User: The target is a nitroreductase/quinone reductase family protein from Nocardia tengchongensis.

Target sequence: MRFTPFWLNTRAYARILKVVTRLNTWIYVKTDGRRAARWDFFGSFRKDPLPIAVLTTVGRKSGVPRTVAVVYLPLEDDRIAFAASHCGQETLPNWFRNIQRNPDVTVQIAGDKYETRARILEPGSDERTHTWSLLARKNQEFAWMQRWAEREVPVLICELSPARVEGVGIV

Starting minibinder: MPRKLTRSEKLAHLARFATLQLARLEDLANDDDPNGPGARADYTFDDVLAYPDNAGPVEQLQRRFQRFLRELERQ

This is the structural model for those sequences.
Amino acid sequence: MRFTPFWLNTRAYARILKVVTRLNTWIYVKTDGRRAARWDFFGSFRKDPLPIAVLTTVGRKSGVPRTVAVVYLPLEDDRIAFAASHCGQETLPNWFRNIQRNPDVTVQIAGDKYETRARILEPGSDERTHTWSLLARKNQEFAWMQRWAEREVPVLICELSPARVEGVGIV
Amino acid sequence: MPRKLTRSEKLAHLARFATLQLARLEDLANDDDPNGPGARADYTFDDVLAYPDNAGPVEQLQRRFQRFLRELERQ
């Protein structure tokens, strides 16, 4: 049985997803991540909702802050990981390209904001390979997307401070 | 024989991948082109979709979603 109705393959589908993504991110920010995690456009019965952070990067061309919702993997010692998977596309996400230029980011999780520095893991390194295995074990979708991608999906780590004060560089 | 996913597991994977697709569509708005619609803080949804440089990436997102659906059916 096909999971794609005819209307889901149209350009209108992409527009609908864009509007809803914008609203979902806005709701996430407004509700400290609680309500957006429960909202699902397809009415799915998720038993293990995706852990989503609001990631703010510095625009690589403009210098303007750019905000996006990204799935994260919580790690030990107050660290989180992100995978720069463009749904298996060959191109890199814009938020990742922004980080390549300026690794200073703001991460919001459940109402807490962290100013931190993203560290891109060296391709092929043991740390990248280990972190990826944890991510793919938790999220089968990333394993599928890596098979579709012609290049290694980049992985980065952010260290979150136990204390957060706006405008003060406390680590 | 590989373990087959239940219908509930397939729906959960669909919901998770659709969420990833939505996040990627928002990321297109953040292409940070100084001449593009995303350069302005007050850009609209229609500005992003009308921007010619986004036509290819949107098509690619749709193709990857179709590939995901085929993978899910194979499971």

All structures and binding effects discussed here are predicted, not measured.

The first design is Leu22Val+Leu49Glu. Binder Leu22 rests against the target's Leu17 and Val20, while binder Leu49 has no steady contact. True or false: these mutations weaken predicted binding.

Advisor: True, it weakens, and no reliable pose emerges. Neither mutation can be blamed individually. The starting sequence remains the template, the best design so far.

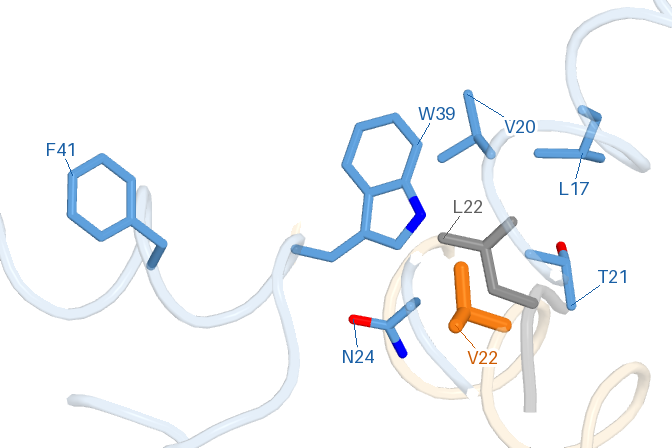
Leu22Val near target Leu17 and Val20, with the old side chain gray, the new one orange and target residues blue. Each close-up shows one of several predicted models, with close polar atoms joined by dashes; the discussion ignores those that don't recur across predictions.

User: Binder Ala39, in a loop, grazes target Arg66. With Ala39Met, would the modelled hold be firmer?

Advisor: No, about as firm as before. Methionine also only brushes that arginine, so its extra length probably buries little surface. The template stays.

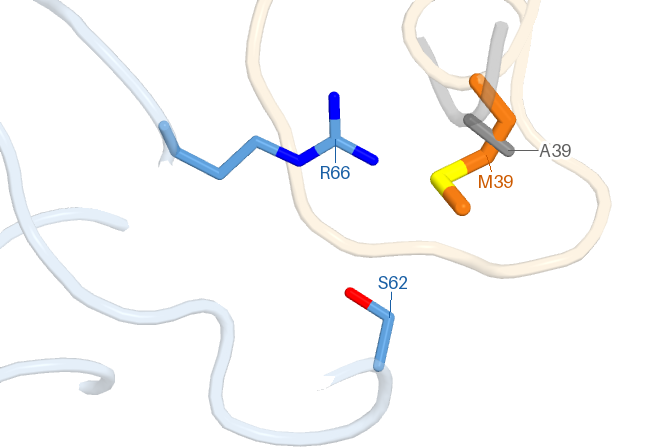
Ala39Met beside target Ser62 and Arg66.

User: Does Ala23Gly+Asp32Lys+Gln75Ile undermine the template? Binder Ala23 skims target Val68 and Ala69, and binder Gln75 touches target Trp144. Binder Asp32 hydrogen-bonds to the target's Arg60–Ser62 loop and pairs with its Arg66.

Advisor: Yes, predicted binding suffers badly, leaving no credible pose. Lysine plausibly repels that basic loop, and glycine may loosen the first helix, but the effects cannot be separated.

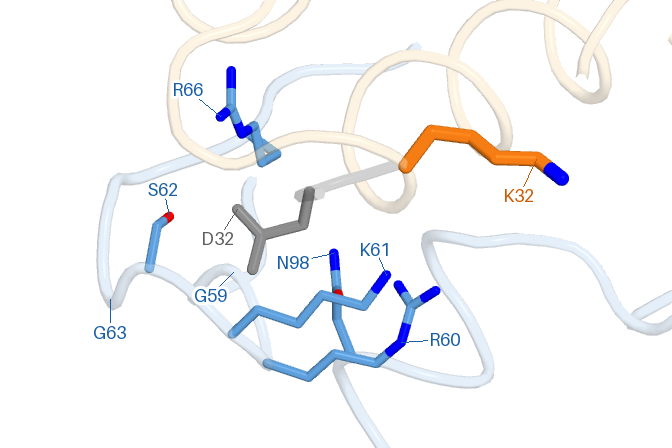
Asp32Lys laid onto the earlier pose, near target Arg60, Lys61, Ser62 and Arg66.

User: Report the expected outcome of Asn30Gln+Leu61Met. Binder Asn30 touches target Arg66 and hydrogen-bonds to the backbone of target Thr67; binder Leu61 meets target Cys87.

Advisor: Likely improved, so this becomes the template. Gln30 keeps the hydrogen bond and lies against target Thr67 and Val68, while Met61 meets target Tyr13. A salt bridge also appears between binder Asp31 and target Arg60. Longer reach at either position may help.

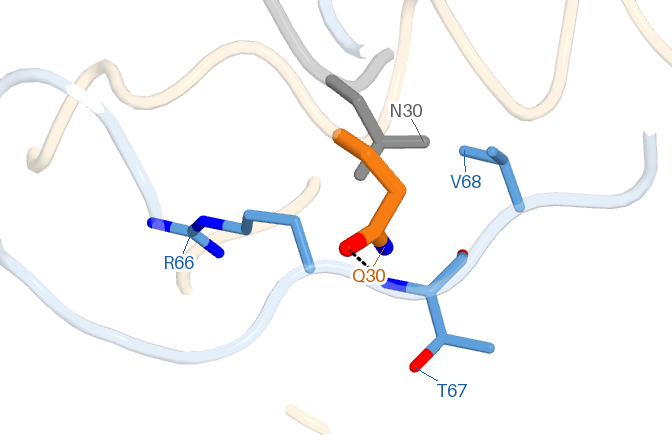
Asn30Gln alongside target Arg66, Thr67 and Val68.

User: Binder Phe45, in the second helix, leans on target Thr21. True or false: Phe45Gln weakens predicted binding.

Advisor: True, it becomes weaker. Glutamine hardly reaches that threonine, suggesting that this face of the target helix prefers a nonpolar partner.

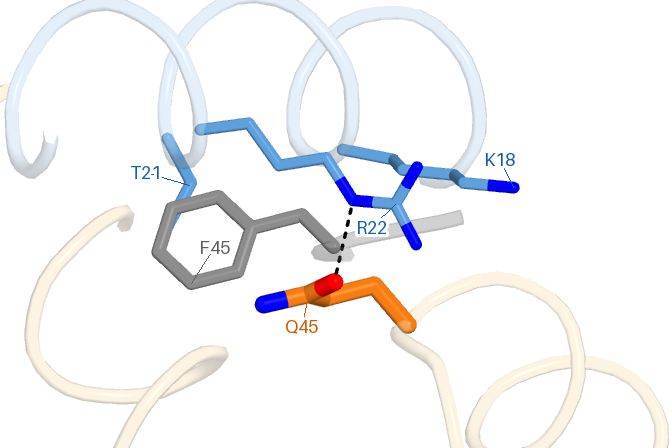
Phe45Gln facing target Lys18, Thr21 and Arg22.

User: Would Asp32Ile+Arg67Ala give a firmer modelled hold? Binder Asp32 grips the target's basic loop, and binder Arg67 lies against target Trp148.

Advisor: No, a looser one. Ala67 still touches the tryptophan. Ile32 makes a backbone hydrogen bond to target Lys61 and touches target Asn94, but the carboxylate's hydrogen bonds and salt bridge vanish. That loss is the likelier cause, though it is not isolated.

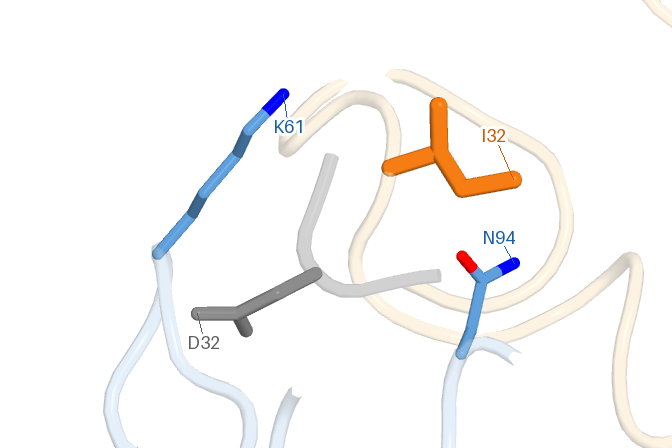
Asp32Ile near target Lys61 and Asn94, with the old binder laid onto the new pose.

User: Binder Arg64 hydrogen-bonds to the backbone of target Gly88 and contacts target Gln89 and Trp148. Does Arg64Gln undermine the template?

Advisor: No, it is predicted to build on it, and is carried forward. Gln64 keeps only the Gln89 contact, but binder Glu26 and Gln62 gain hydrogen bonds to target Trp39 and Thr10, respectively. A smaller, neutral side chain may let the helices settle better.

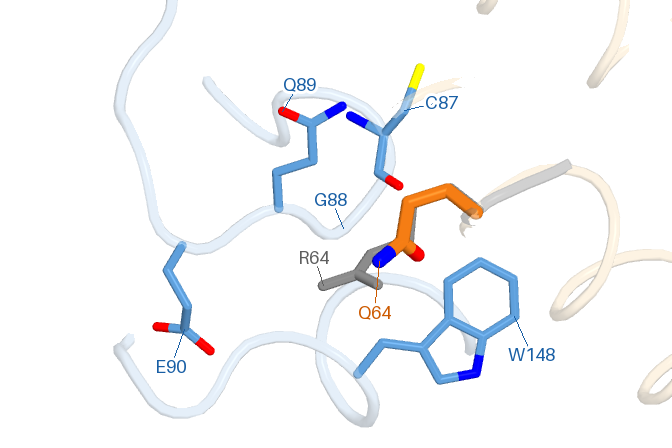
Arg64Gln beside target Gly88, Gln89 and Trp148.

User: Report the expected outcome of Ala23Leu+Arg24Gln. Binder Ala23 scarcely reaches target Ala69; binder Arg24 touches target His86 and Cys87, hydrogen-bonding to the histidine.

Advisor: Likely improved, and both mutations join the template. Leu23 nestles against the target's Trp39, Ile52 and Ala69, while Gln24 preserves the arginine's contacts. Filling that hydrophobic space is a plausible explanation, although the glutamine may contribute too.

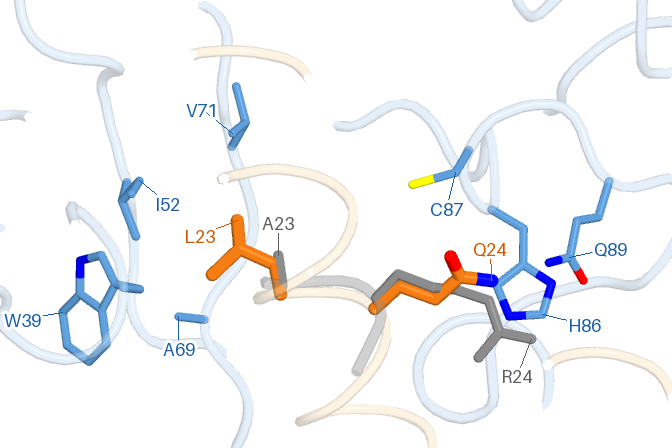
Ala23Leu+Arg24Gln among target Trp39, Ile52, Ala69, His86 and Cys87.

User: True or false: Arg16Gln+Phe65Leu weakens predicted binding. Binder Arg16 touches the target's Leu50 and Glu141 but sits near its like-charged Arg46; binder Phe65 rests on target Tyr13.

Advisor: False; it barely shifts, and the template stays. Gln16 touches target Arg46 and Glu141, and Leu65 still meets the tyrosine. Removing the charge may trade away attraction along with repulsion.

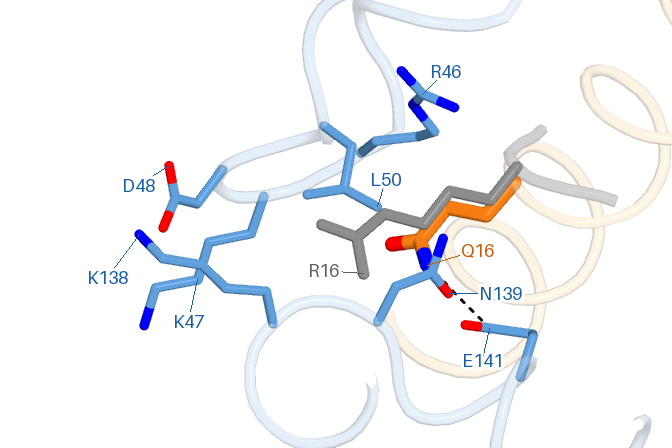
Arg16Gln near target Arg46, Leu50 and Glu141.

User: Would Phe65Met+Leu69Phe tighten the modelled hold? Binder Phe65 contacts target Tyr13, and binder Leu69 just brushes target Leu8.

Advisor: No, it is about as firm, so neither is kept. Met65 touches target Leu8 and Tyr13, and Phe69 touches target Trp7 and Leu8. These added nonpolar contacts bring no evident benefit.

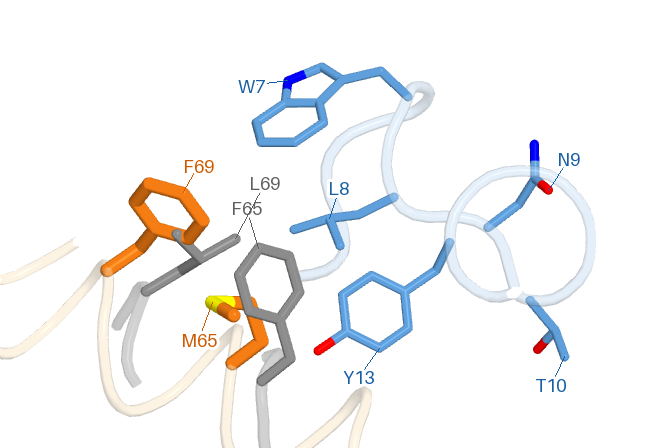
Phe65Met+Leu69Phe against target Trp7, Leu8 and Tyr13.

User: Does Phe17Asn+Leu23Val+Asp27Leu undermine the template? Binder Phe17 lies against target Met145 and Trp148, and binder Leu23 fills the space by target Ile52. Binder Asp27 hydrogen-bonds to the backbone of target Asn94 and Trp95.

Advisor: Yes, severely in the predictions, with no dependable pose. The mutations reduce hydrophobic bulk at two sites and remove a polar anchor, and any of these could matter.

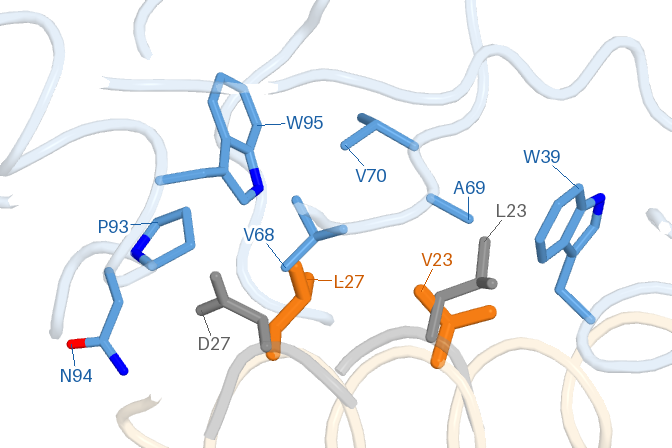
Leu23Val+Asp27Leu laid onto the earlier pose, near target Trp39, Ala69, Asn94 and Trp95.

User: Report the expected outcome of Asp27Leu alone. Besides making those hydrogen bonds, the aspartate touches target Val68 and Pro93.

Advisor: Likely greatly impaired, again without a reliable pose. This mutation suffices to do the damage, probably because leucine's side chain cannot accept hydrogen bonds from the target's backbone.

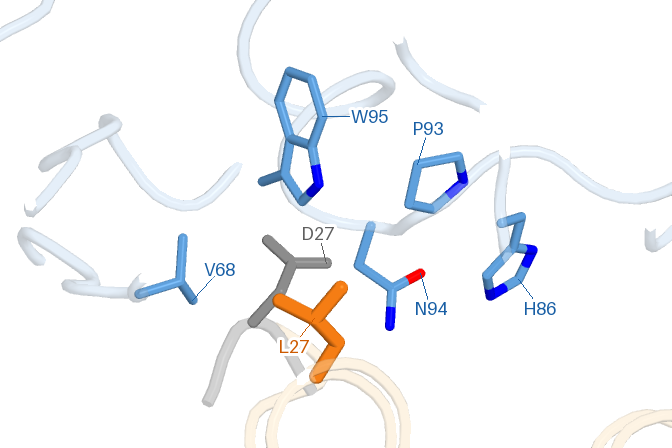
Asp27Leu beside target Pro93, Asn94 and Trp95.

User: True or false: Leu11Phe+Leu20Phe+Phe45Met weakens predicted binding. In the binder, Leu11 has no steady partner, Leu20 touches target Val71 and Met145, and Phe45 touches target Lys18 and Thr21.

Advisor: False, it strengthens, and all three enter the template. Phe20 keeps the leucine's partners and adds target Glu141 and Phe142. Phe11 finds no steady partner, and Met45 retains only the threonine. Fuller packing by the ring at position 20 seems the best explanation, though it is not isolated.

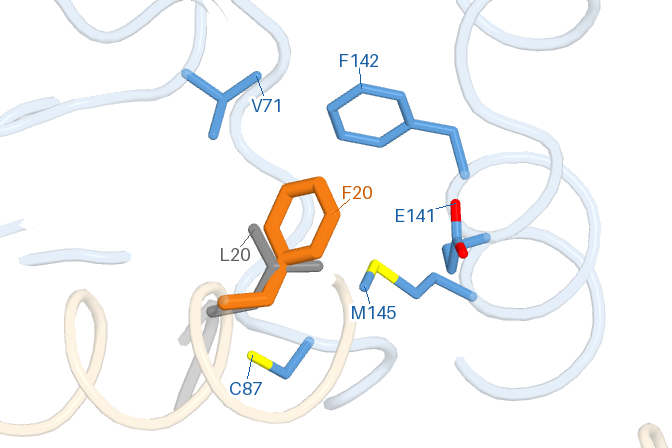
Leu20Phe among target Val71, Glu141, Phe142 and Met145.

User: Binder Met45 rests on target Thr21. Would the reversal, Met45Phe, give a firmer predicted hold?

Advisor: No, about the same, so methionine stays. Phenylalanine regains target Lys18, yet either nonpolar side chain seems adequate. The previous gain therefore probably comes from position 20 or 11.

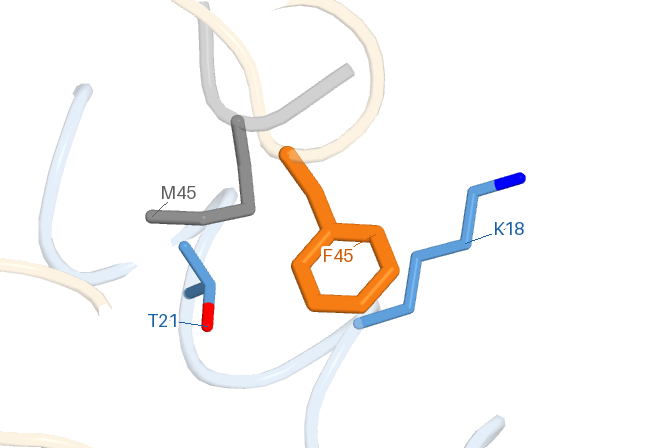
Met45Phe facing target Lys18 and Thr21.

User: Does Gln62Tyr+Gln75Glu undermine the template? Binder Gln62 lies along target Leu8, Asn9 and Thr10, hydrogen-bonding to the leucine's backbone; binder Gln75 touches target Trp144.

Advisor: Yes, predicted binding falls. Tyr62 keeps those contacts and adds target Tyr13, but Glu75 loses the tryptophan, and binder Phe17 loses target Met145. The added charge may suit the aromatic surface poorly, or tyrosine's bulk may shift the binder.

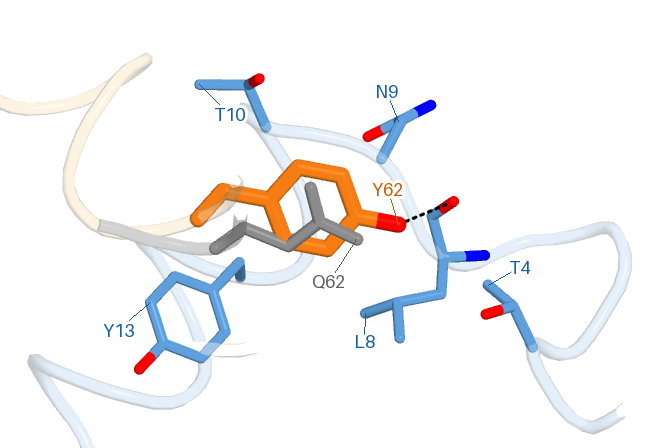
Gln62Tyr alongside target Leu8, Asn9, Thr10 and Tyr13.

User: Report the expected outcome of Phe68Asn. Binder Phe68 sits against target Trp144 and Trp148.

Advisor: Likely impaired. Asparagine only grazes Trp148, and binder Gln75 also loses Trp144. A small polar amide presumably cannot cover two tryptophans as the ring does.

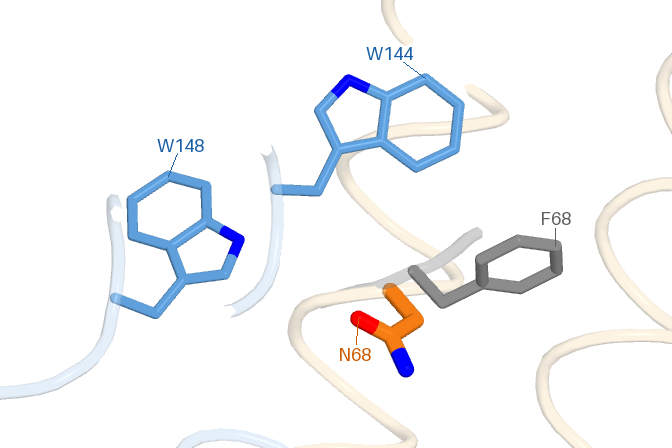
Phe68Asn beside target Trp144 and Trp148.

User: True or false: Ala15Asp+Ala39Asn+Met45Phe weakens predicted binding. In the binder, Ala15 touches target Phe42, Ala39 lacks a steady contact, and Met45 meets target Thr21.

Advisor: False; it hardly moves, and the template stays. Asp15 hydrogen-bonds to target Phe41, Phe42 and Ser44, Asn39 hydrogen-bonds to target Arg66, and binder Phe45 touches target Ala14 and Lys18. Repulsion between Asp15 and nearby target Asp40, plus the cost of shedding water, may cancel the new bonds.

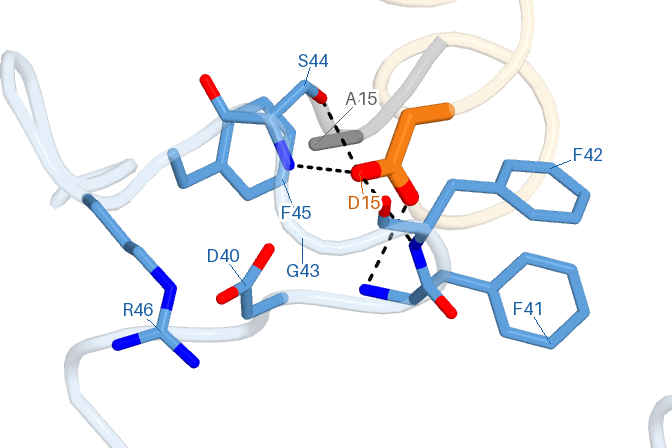
Ala15Asp near target Asp40, Phe41, Phe42 and Ser44.

User: Would Leu22Ala+Met45Phe give a firmer modelled hold? Binder Leu22 touches target Val20 and Thr21, and binder Met45 shares that threonine.

Advisor: No, about as firm as before. Ala22 has no steady contact, while binder Phe45 keeps the threonine. Leucine thus looks dispensable here, hinting that lost bulk alone does not explain the Leu22Val+Leu49Glu result.

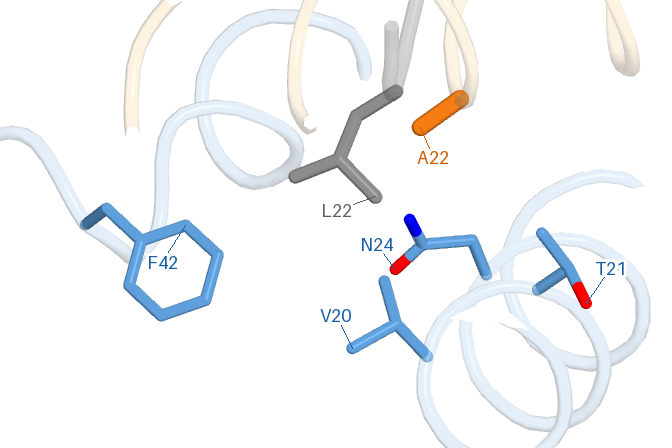
Leu22Ala near target Val20 and Thr21.

User: Which design is best overall, and what does this target want?

Advisor: The best carries Leu11Phe+Leu20Phe+Ala23Leu+Arg24Gln+Asn30Gln+Phe45Met+Leu61Met+Arg64Gln. It is predicted to bind far better than the start, with a confidently modelled interface.

Final sequence: MPRKLTRSEKFAHLARFATFQLLQLEDLAQDDDPNGPGARADYTMDDVLAYPDNAGPVEQMQRQFQRFLRELERQ

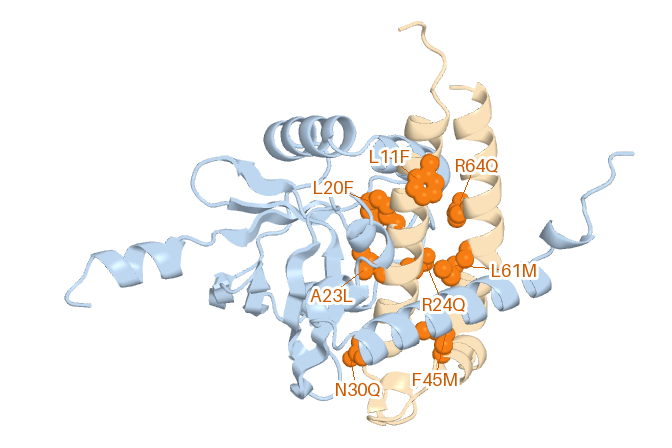
The final complex, with the target pale blue, the binder pale orange and side chains that differ from the start as orange spheres.

The predictions favor two aspartate anchors on the binder: Asp27 against the backbone of target Asn94 and Trp95 and, on less direct evidence, Asp32 in the target's basic loop. They also favor broad hydrophobic coverage, with binder Phe17 and Phe20 around target Met145, binder Leu23 by target Ile52, and binder Phe68 across target Trp144 and Trp148. Of these four, only position 68 is changed alone.

Binder position 45 accepts methionine or phenylalanine. Glutamine is preferred to arginine at 64, and features in improved combinations at 24 and 30. The predictions argue against replacing the aspartate anchors or putting polar amides at 45 or 68, while extra contacts from positions 15, 39, 65 and 69 offer no clear gain.